Side-chain preferences of a minibinder against an MpsC domain protein

The target is the Na+-translocating membrane potential-generating system MpsC domain-containing protein from Thermoactinomycetaceae.

Target sequence, possibly a single domain: MPAMSKGACEAKVCELFTKYHKDMVGRGTKHVRTMLSDELLLIEQDGVLTKEEQNILRFDENGRLIKDIRRRLFEAYRNRLEKEIEQVIGGTITFLAFDIQPVNEKIRVIYSVERLG

Starting minibinder sequence: MDEDFELLEKLAKEYVKLKTKEDRKKYVAEKMEAFQKIFSGKDKDEVFEVAEIFRKVREKRKR

Here is the predicted structure of the unmutated complex.
Amino acid sequence: MPAMSKGACEAKVCELFTKYHKDMVGRGTKHVRTMLSDELLLIEQDGVLTKEEQNILRFDENGRLIKDIRRRLFEAYRNRLEKEIEQVIGGTITFLAFDIQPVNEKIRVIYSVERLG
Amino acid sequence: MDEDFELLEKLAKEYVKLKTKEDRKKYVAEKMEAFQKIFSGKDKDEVFEVAEIFRKVREKRKR
Repeated sequence: MPAMSKGACEAKVCELFTKYHKDMVGRGTKHVRTMLSDELLLIEQDGVLTKEEQNILRFDENGRLIKDIRRRLFEAYRNRLEKEIEQVIGGTITFLAFDIQPVNEKIRVIYSVERLG
Repeated sequence: MDEDFELLEKLAKEYVKLKTKEDRKKYVAEKMEAFQKIFSGKDKDEVFEVAEIFRKVREKRKR
């Protein structure tokens, strides 16, 4: 099956991240932006913290606890999410980094892309 | 900042030579701290520069 357009892929990946975030933490995010190139897939999620996490941040220097919790949550769904992403873009991806910025309430995920393997 | 991008370019040069997804996953796992550090705390424009590094490295490999 041929890959969708770049914009369609980006939109569908945004839907996937919103769905998984809601499934994982009980609410969606404020904004999800996906940027797909021939080499990289970048997903940026804003407004990611729950009320509980916002409260914990007051006592969690540099957001270390929040970072650990979110990394563990992401790991629990990563394989399923990545398979769905690969179906959308028609290629394979390899996880590179998970960057969470608790003070900015932002999560960024970066993959490398190998399309049409 | 320049140090992170220089390190990323070195990693990307090794990365694009790997032919299987499993080799690429193993490489990223071995270099996980480096990849994580490179992307940590970057703004959007800086992450777009990362995409250009991968593109440039892949273009050179096509020779």

All structures and binding effects described here are computed predictions, and none has been measured.

The first variant makes the swaps R24H+S40K+K44G+A51V in the binder. Originally, Arg24 grazes target Thr92, Thr94 and Glu114, Ser40 brushes target Asp99, Lys44 lies near the like-charged target Arg33, and Ala51 rests on target Leu40. The combination is expected to reduce affinity greatly. No reliable binding arrangement emerges, and the loss cannot be assigned to one swap.

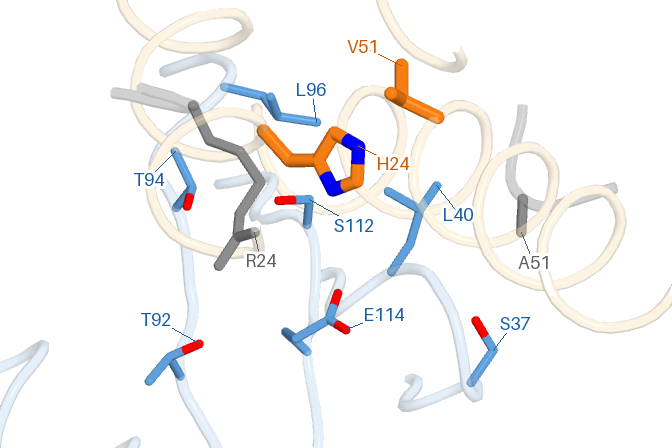
R24H and A51V overlaid on the earlier pose near target Leu40, Thr94 and Glu114, with old side chains gray, new ones orange and target residues blue. Only one of the repeated predictions is pictured each time, with dashes for its possible hydrogen bonds; only those that persist from model to model count as bonds in the text.

The starting design remains the current lead. F54K replaces a ring in its third helix that lies against target Glu39, Leu40 and Leu96. This variant is expected to be a much weaker binder and cannot be placed with confidence. Losing nonpolar cover over the leucines probably outweighs any attraction between lysine and the glutamate.

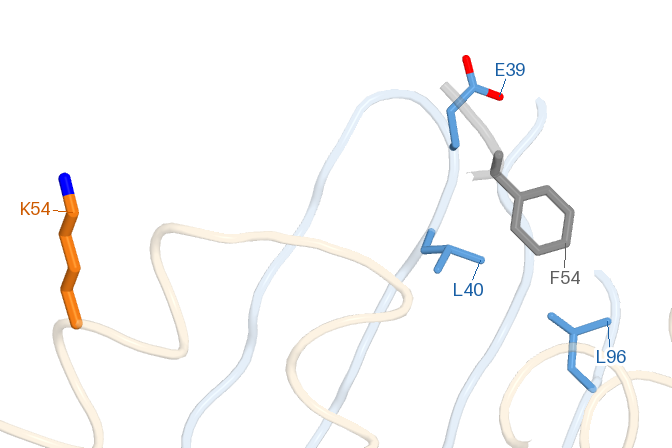
F54K overlaid on the earlier pose beside target Glu39, Leu40 and Leu96.

In the binder's second helix, Q36M replaces a glutamine that hydrogen-bonds to the backbone of target Phe98. The swap is predicted to be severely damaging, leaving no dependable complex. Methionine has similar reach but no amide, which suggests that the hydrogen bond matters.

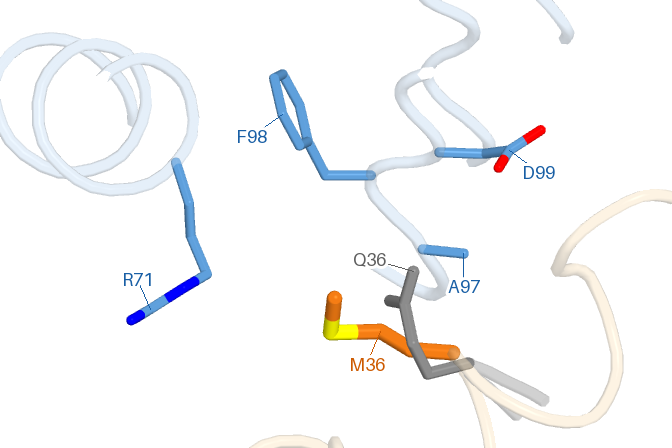
Q36M with target Arg71, Ala97, Phe98 and Asp99.

Y15H+F35H+F54N changes an aromatic residue in each binder helix. Tyr15 hydrogen-bonds to target Thr94 and Ser112, while both phenylalanines touch target Leu96. Together the swaps are expected to reduce affinity sharply. The binder's position becomes uncertain, plausibly because smaller, more polar side chains erode its hydrophobic face.

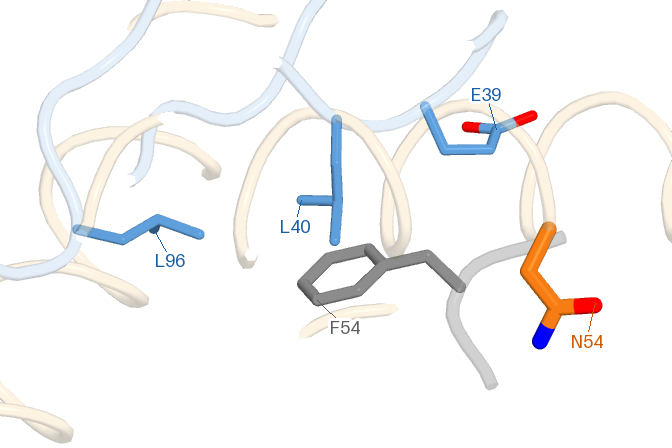
F54N superimposed on the earlier pose near target Glu39, Leu40 and Leu96.

K21H+V47D+R58D alters binder Lys21, salt-bridged to target Glu86, along with Val47, against target Leu42 and Arg108, and Arg58, against target Glu39. A far weaker binder is expected, with no settled placement. The aspartates may suffer from sitting beside a leucine and a glutamate, respectively.

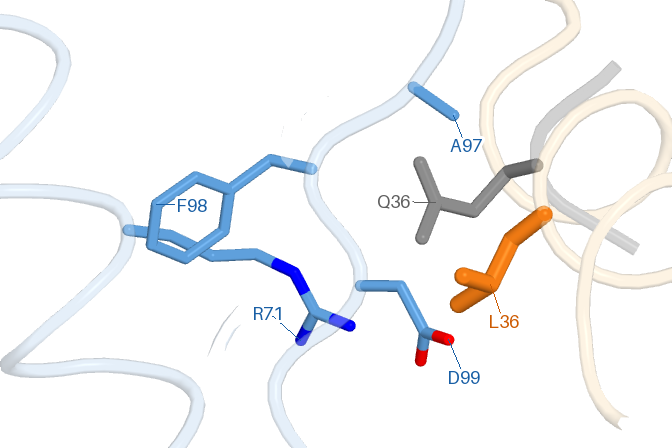
V47D overlaid on the earlier pose beside target Leu42 and Arg108.

Y15V+K21G+K42E revisits binder Tyr15 and Lys21, with their polar contacts, and adds the loop residue Lys42, whose backbone hydrogen-bonds to target Arg108. The set is predicted to be highly damaging. No convincing complex forms, perhaps because valine and glycine cannot supply the earlier hydrogen bonds and salt bridge.

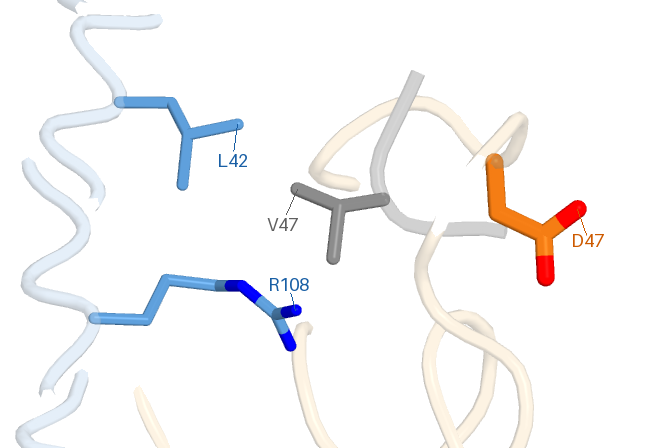
V47D superimposed on the earlier pose near target Leu42 and Arg108.



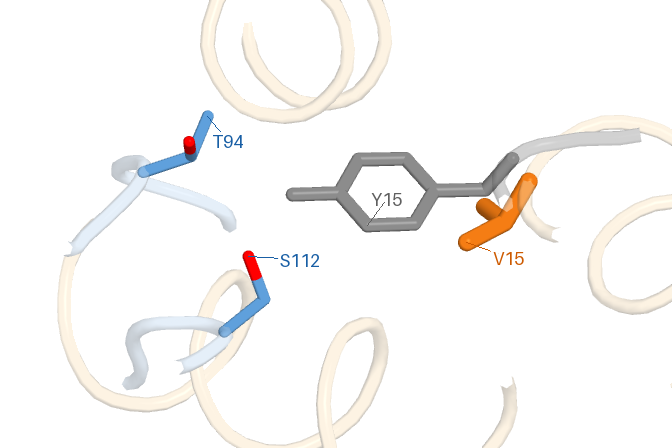
Y15V overlaid on the earlier pose beside target Thr94 and Ser112.

F39R exchanges a second-helix ring that sits against target Leu96, Ala97 and Ile110. It is expected to reduce affinity greatly, and the model finds no trustworthy fit. This nonpolar patch probably offers a charged group little compensation for shedding water.

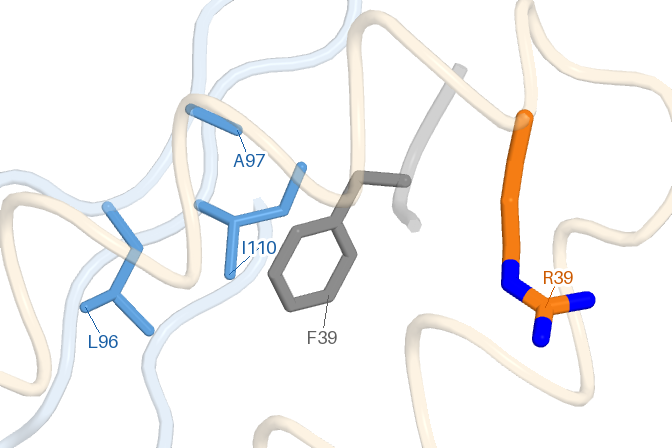
F39R overlaid on the earlier pose near target Leu96, Ala97 and Ile110.

V47A shortens the third-helix side chain that touches target Leu42 and Arg108. The swap is expected to enhance affinity, and the variant becomes the current lead. Ala47 keeps only the arginine contact. Binder Gln36, Lys42 and Phe54 gain contacts with target Ala97, Gln101 and Ser112, respectively, while some packing on target Glu39, Leu40 and Leu96 disappears. The binder may settle differently, but the contacts do not clearly explain the gain.

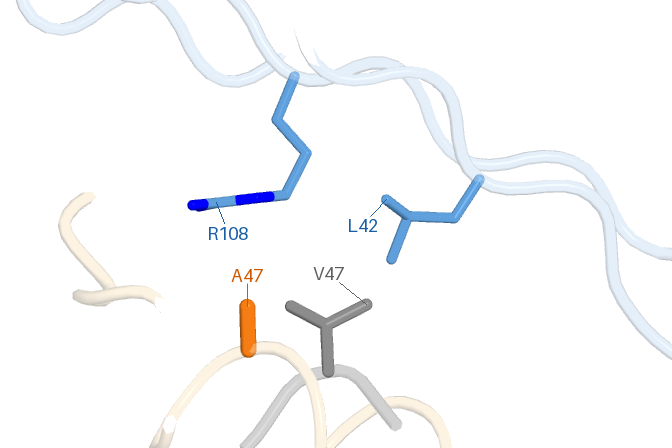
V47A with target Leu42 and Arg108.

Y15F+F39L+A47Y acts on a lead in which Tyr15 hydrogen-bonds to target Ser112 and Glu114, Phe39 touches target Ala97 and Ile110, and Ala47 meets target Arg108. The variant is expected to be a much stronger binder, and all three swaps are carried forward. Phe15 lies against target Thr94, Leu96 and Ser112, Leu39 against target Leu96 and Ala97, and Tyr47 across target Leu42, Arg108 and Ile110. Binder Lys21 also gains a salt bridge to target Glu82. Better coverage of the target's strands is a likely reason, although no swap can be credited alone.

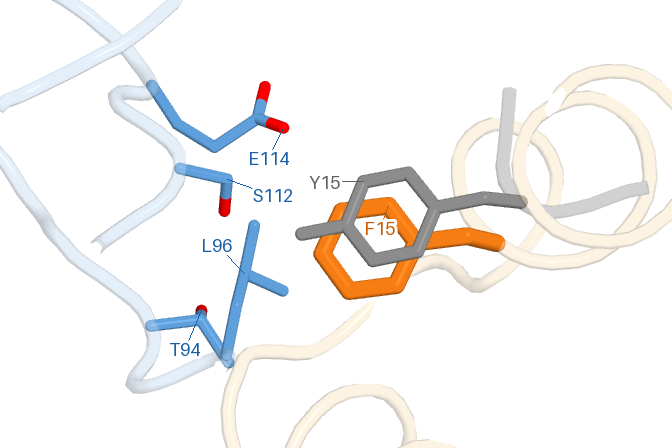
Y15F with target Thr94, Leu96, Ser112 and Glu114.

V28I+Q36K+L39F+K42L changes binder Val28 and Leu39, both against target Leu96, and the binder's Gln36 and Lys42, hydrogen-bonded to target Phe98 and Arg108, respectively. It is predicted to be severely damaging and yields no reliable pose. Losing the glutamine may contribute, as may crowding by the larger nonpolar side chains.

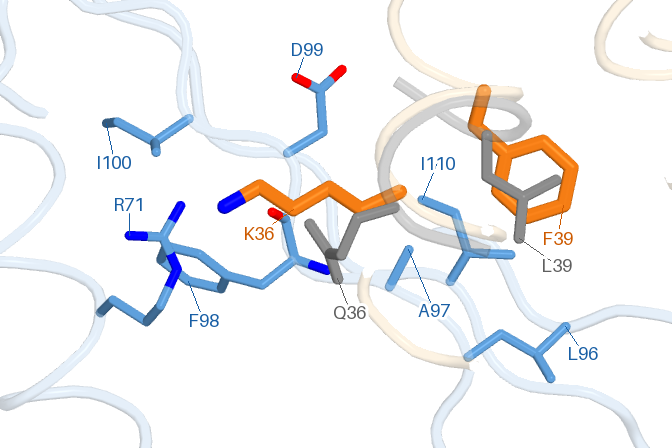
L39F and Q36K overlaid on the earlier pose near target Leu96, Ala97, Phe98 and Ile110.

F35M+Q36E+G41L replaces the binder's ring on target Leu96, its amide at target Phe98, and a loop glycine whose backbone bonds to target Asp99. These swaps are expected to reduce affinity greatly. Met35 and Glu36 preserve the old contacts, and Glu36 even forms a salt bridge with target Arg71. However, Leu41 makes no lasting contact, and links to target Glu82 and Asp38 vanish. These losses may outweigh the new charge pair.

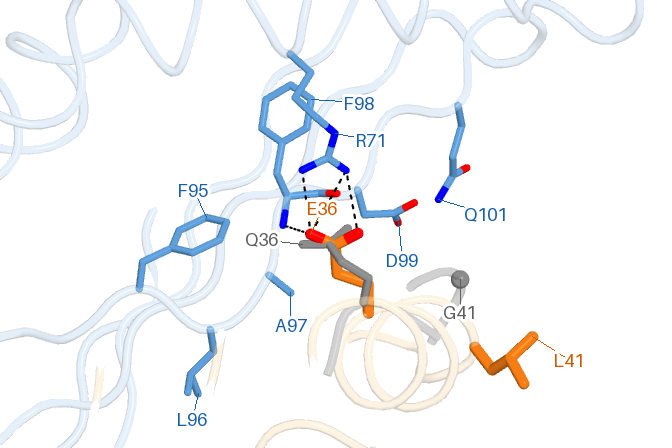
Q36E and G41L with target Arg71, Phe98 and Asp99.

R24H, now alone, replaces a second-helix arginine resting against target Glu114. A weaker binder is expected. His24 touches target Thr94 instead, while binder Lys21 loses its links to target Glu82 and Ile93, and binder Arg58 its bond to target Asp38. Histidine probably lacks the reach and steady positive charge that suit the glutamate.

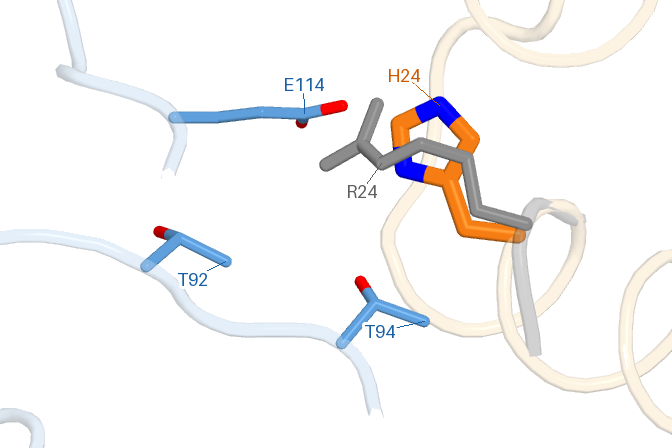
R24H with target Thr92, Thr94 and Glu114.

K42M+Y47R+R58N alters binder Lys42 and Tyr47, which both meet target Arg108, and binder Arg58, which hydrogen-bonds to the backbones of target Asp38 and Val113. The set is predicted to be highly damaging, with no well-defined complex. Repulsion between the new arginine and target Arg108 is one possible cause.

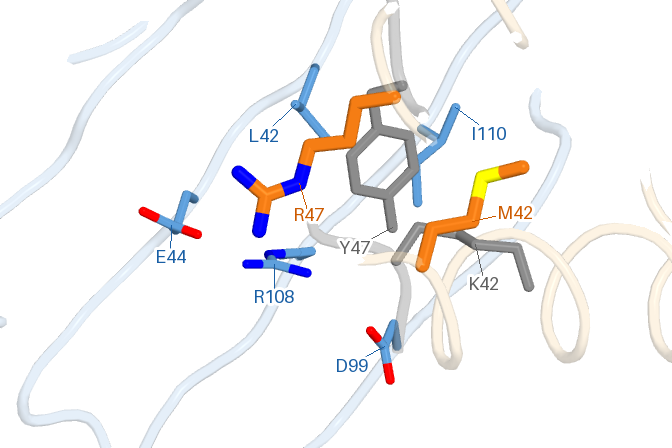
Y47R and K42M overlaid on the earlier pose near target Leu42, Asp99 and Arg108.

F15W+R24P+Y47L+R58Q changes the binder's rings on target Leu96 and Leu42, and its arginines at target Glu114 and Asp38. The variant is expected to be a far weaker binder, and its placement is unresolved. Proline may distort the second helix, although its effect cannot be separated from the others.

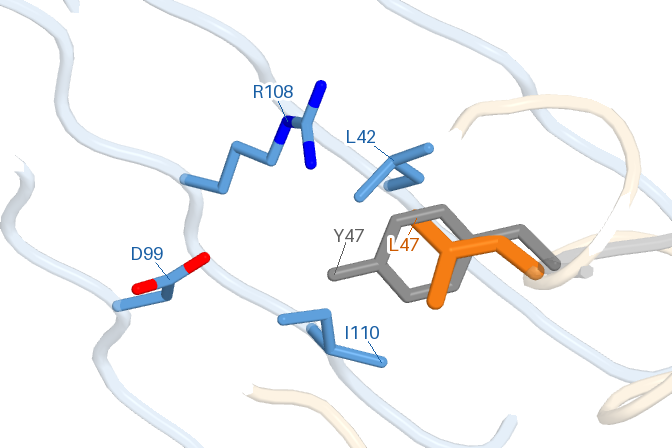
Y47L superimposed on the earlier pose beside target Leu42, Arg108 and Ile110.

Q36F+S40E+V50Y replaces binder residues that contact target Phe98, Asp99 and Leu40, respectively. It is expected to reduce affinity sharply. The binder adopts a different pose, with Phe36 against target Leu42, Ile43, Glu44, Arg108 and Ile110. Its Glu40 only grazes target Arg33, and its Tyr50 has no consistent partner. The shift fits a role for Gln36 in positioning the binder.

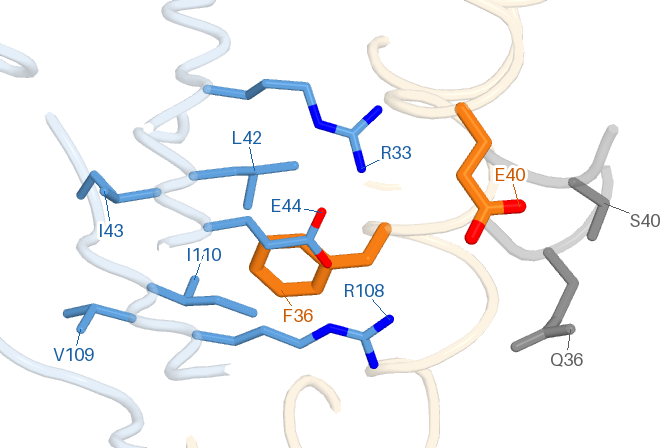
Q36F and S40E near target Arg33, Leu42, Arg108 and Ile110, with the old binder laid onto the new pose.

K25D+M32Q+G41N+F54I changes binder Lys25, which skims target Asn79 and Thr94, and Met32, which has no stable target contact. It also replaces Gly41, bonded to target Asp99, and Phe54, against target Glu39, Leu40 and Leu96. The combination is predicted to be advantageous and becomes the current lead. Gln32 hydrogen-bonds to the backbone of target Leu96, Asn41 preserves the loop's backbone bond, and Ile54 still touches target Glu39 and Leu40. Binder Arg24 gains a hydrogen bond to target Thr94, and binder Leu39 reaches target Ile110. Together these gains may offset placing Asp25 near the like-charged target Glu82.

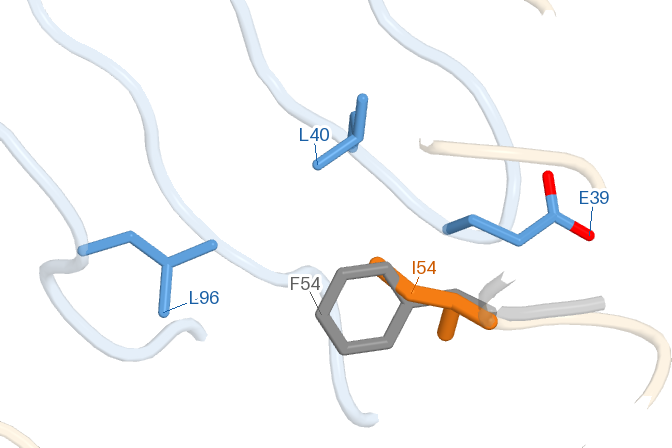
F54I with target Glu39, Leu40 and Leu96.

R24S removes an arginine that now hydrogen-bonds to target Thr94 and forms a salt bridge with target Glu114. The swap is expected to reduce affinity. Ser24 scarcely reaches the threonine and the salt bridge is gone, again suggesting that length and charge matter here.

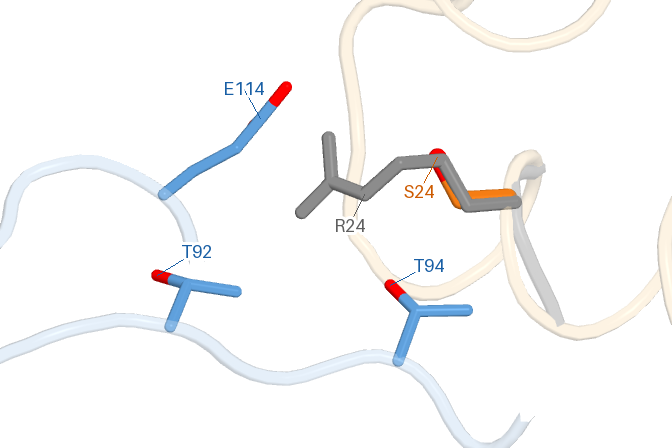
R24S with target Thr92, Thr94 and Glu114.

F15Y+R24K+K42E alters binder Phe15 and Arg24, both against target Thr94 and Glu114, and binder Lys42, bonded through its backbone to target Arg108. The set is predicted to be severely damaging, and no credible pose results. Two swaps are conservative, which casts suspicion on the charge reversal near target Asp99, but none is isolated.

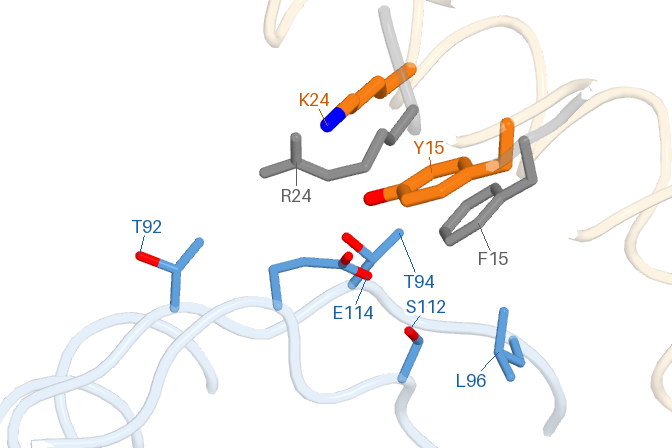
F15Y and R24K overlaid on the earlier pose near target Thr94, Ser112 and Glu114.

The best design overall carries Y15F+K25D+M32Q+F39L+G41N+V47Y+F54I. Its interface is modelled with confidence, and it is expected to be a much stronger binder than the starting design.

Final sequence: MDEDFELLEKLAKEFVKLKTKEDRDKYVAEKQEAFQKILSNKDKDEYFEVAEIIRKVREKRKR

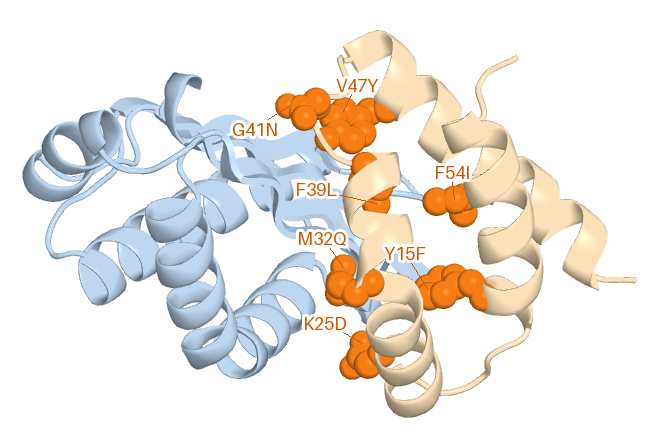
The final complex, with the target pale blue, the binder pale orange and side chains that differ from the start as orange spheres.

The predictions favor a binder that covers target Leu40, Leu42, Leu96, Ala97 and Ile110 and their strand neighbors with largely nonpolar side chains. Binder Phe15, Val28, Phe35, Leu39, Tyr47, Val50, Ala51 and Ile54 form this face, although the new residues among them are supported only in combination. Around it, the favored polar contacts join binder Gln36 and probably Gln32 to the target's strand backbone, and the backbone of binder positions 41 and 42 to target Asp99 and Arg108. Long, positive side chains suit binder positions 21, 24 and 58, with lysine facing target Glu82 and Glu86 and both arginines facing target Glu114.

Single swaps argue against positive charge at binder positions 39 and 54, nonpolar replacements for Gln36, and shorter replacements for Arg24. Combined swaps also caution, less directly, against charge at binder position 47, leucine at 41, proline in the second helix, and replacing Lys42.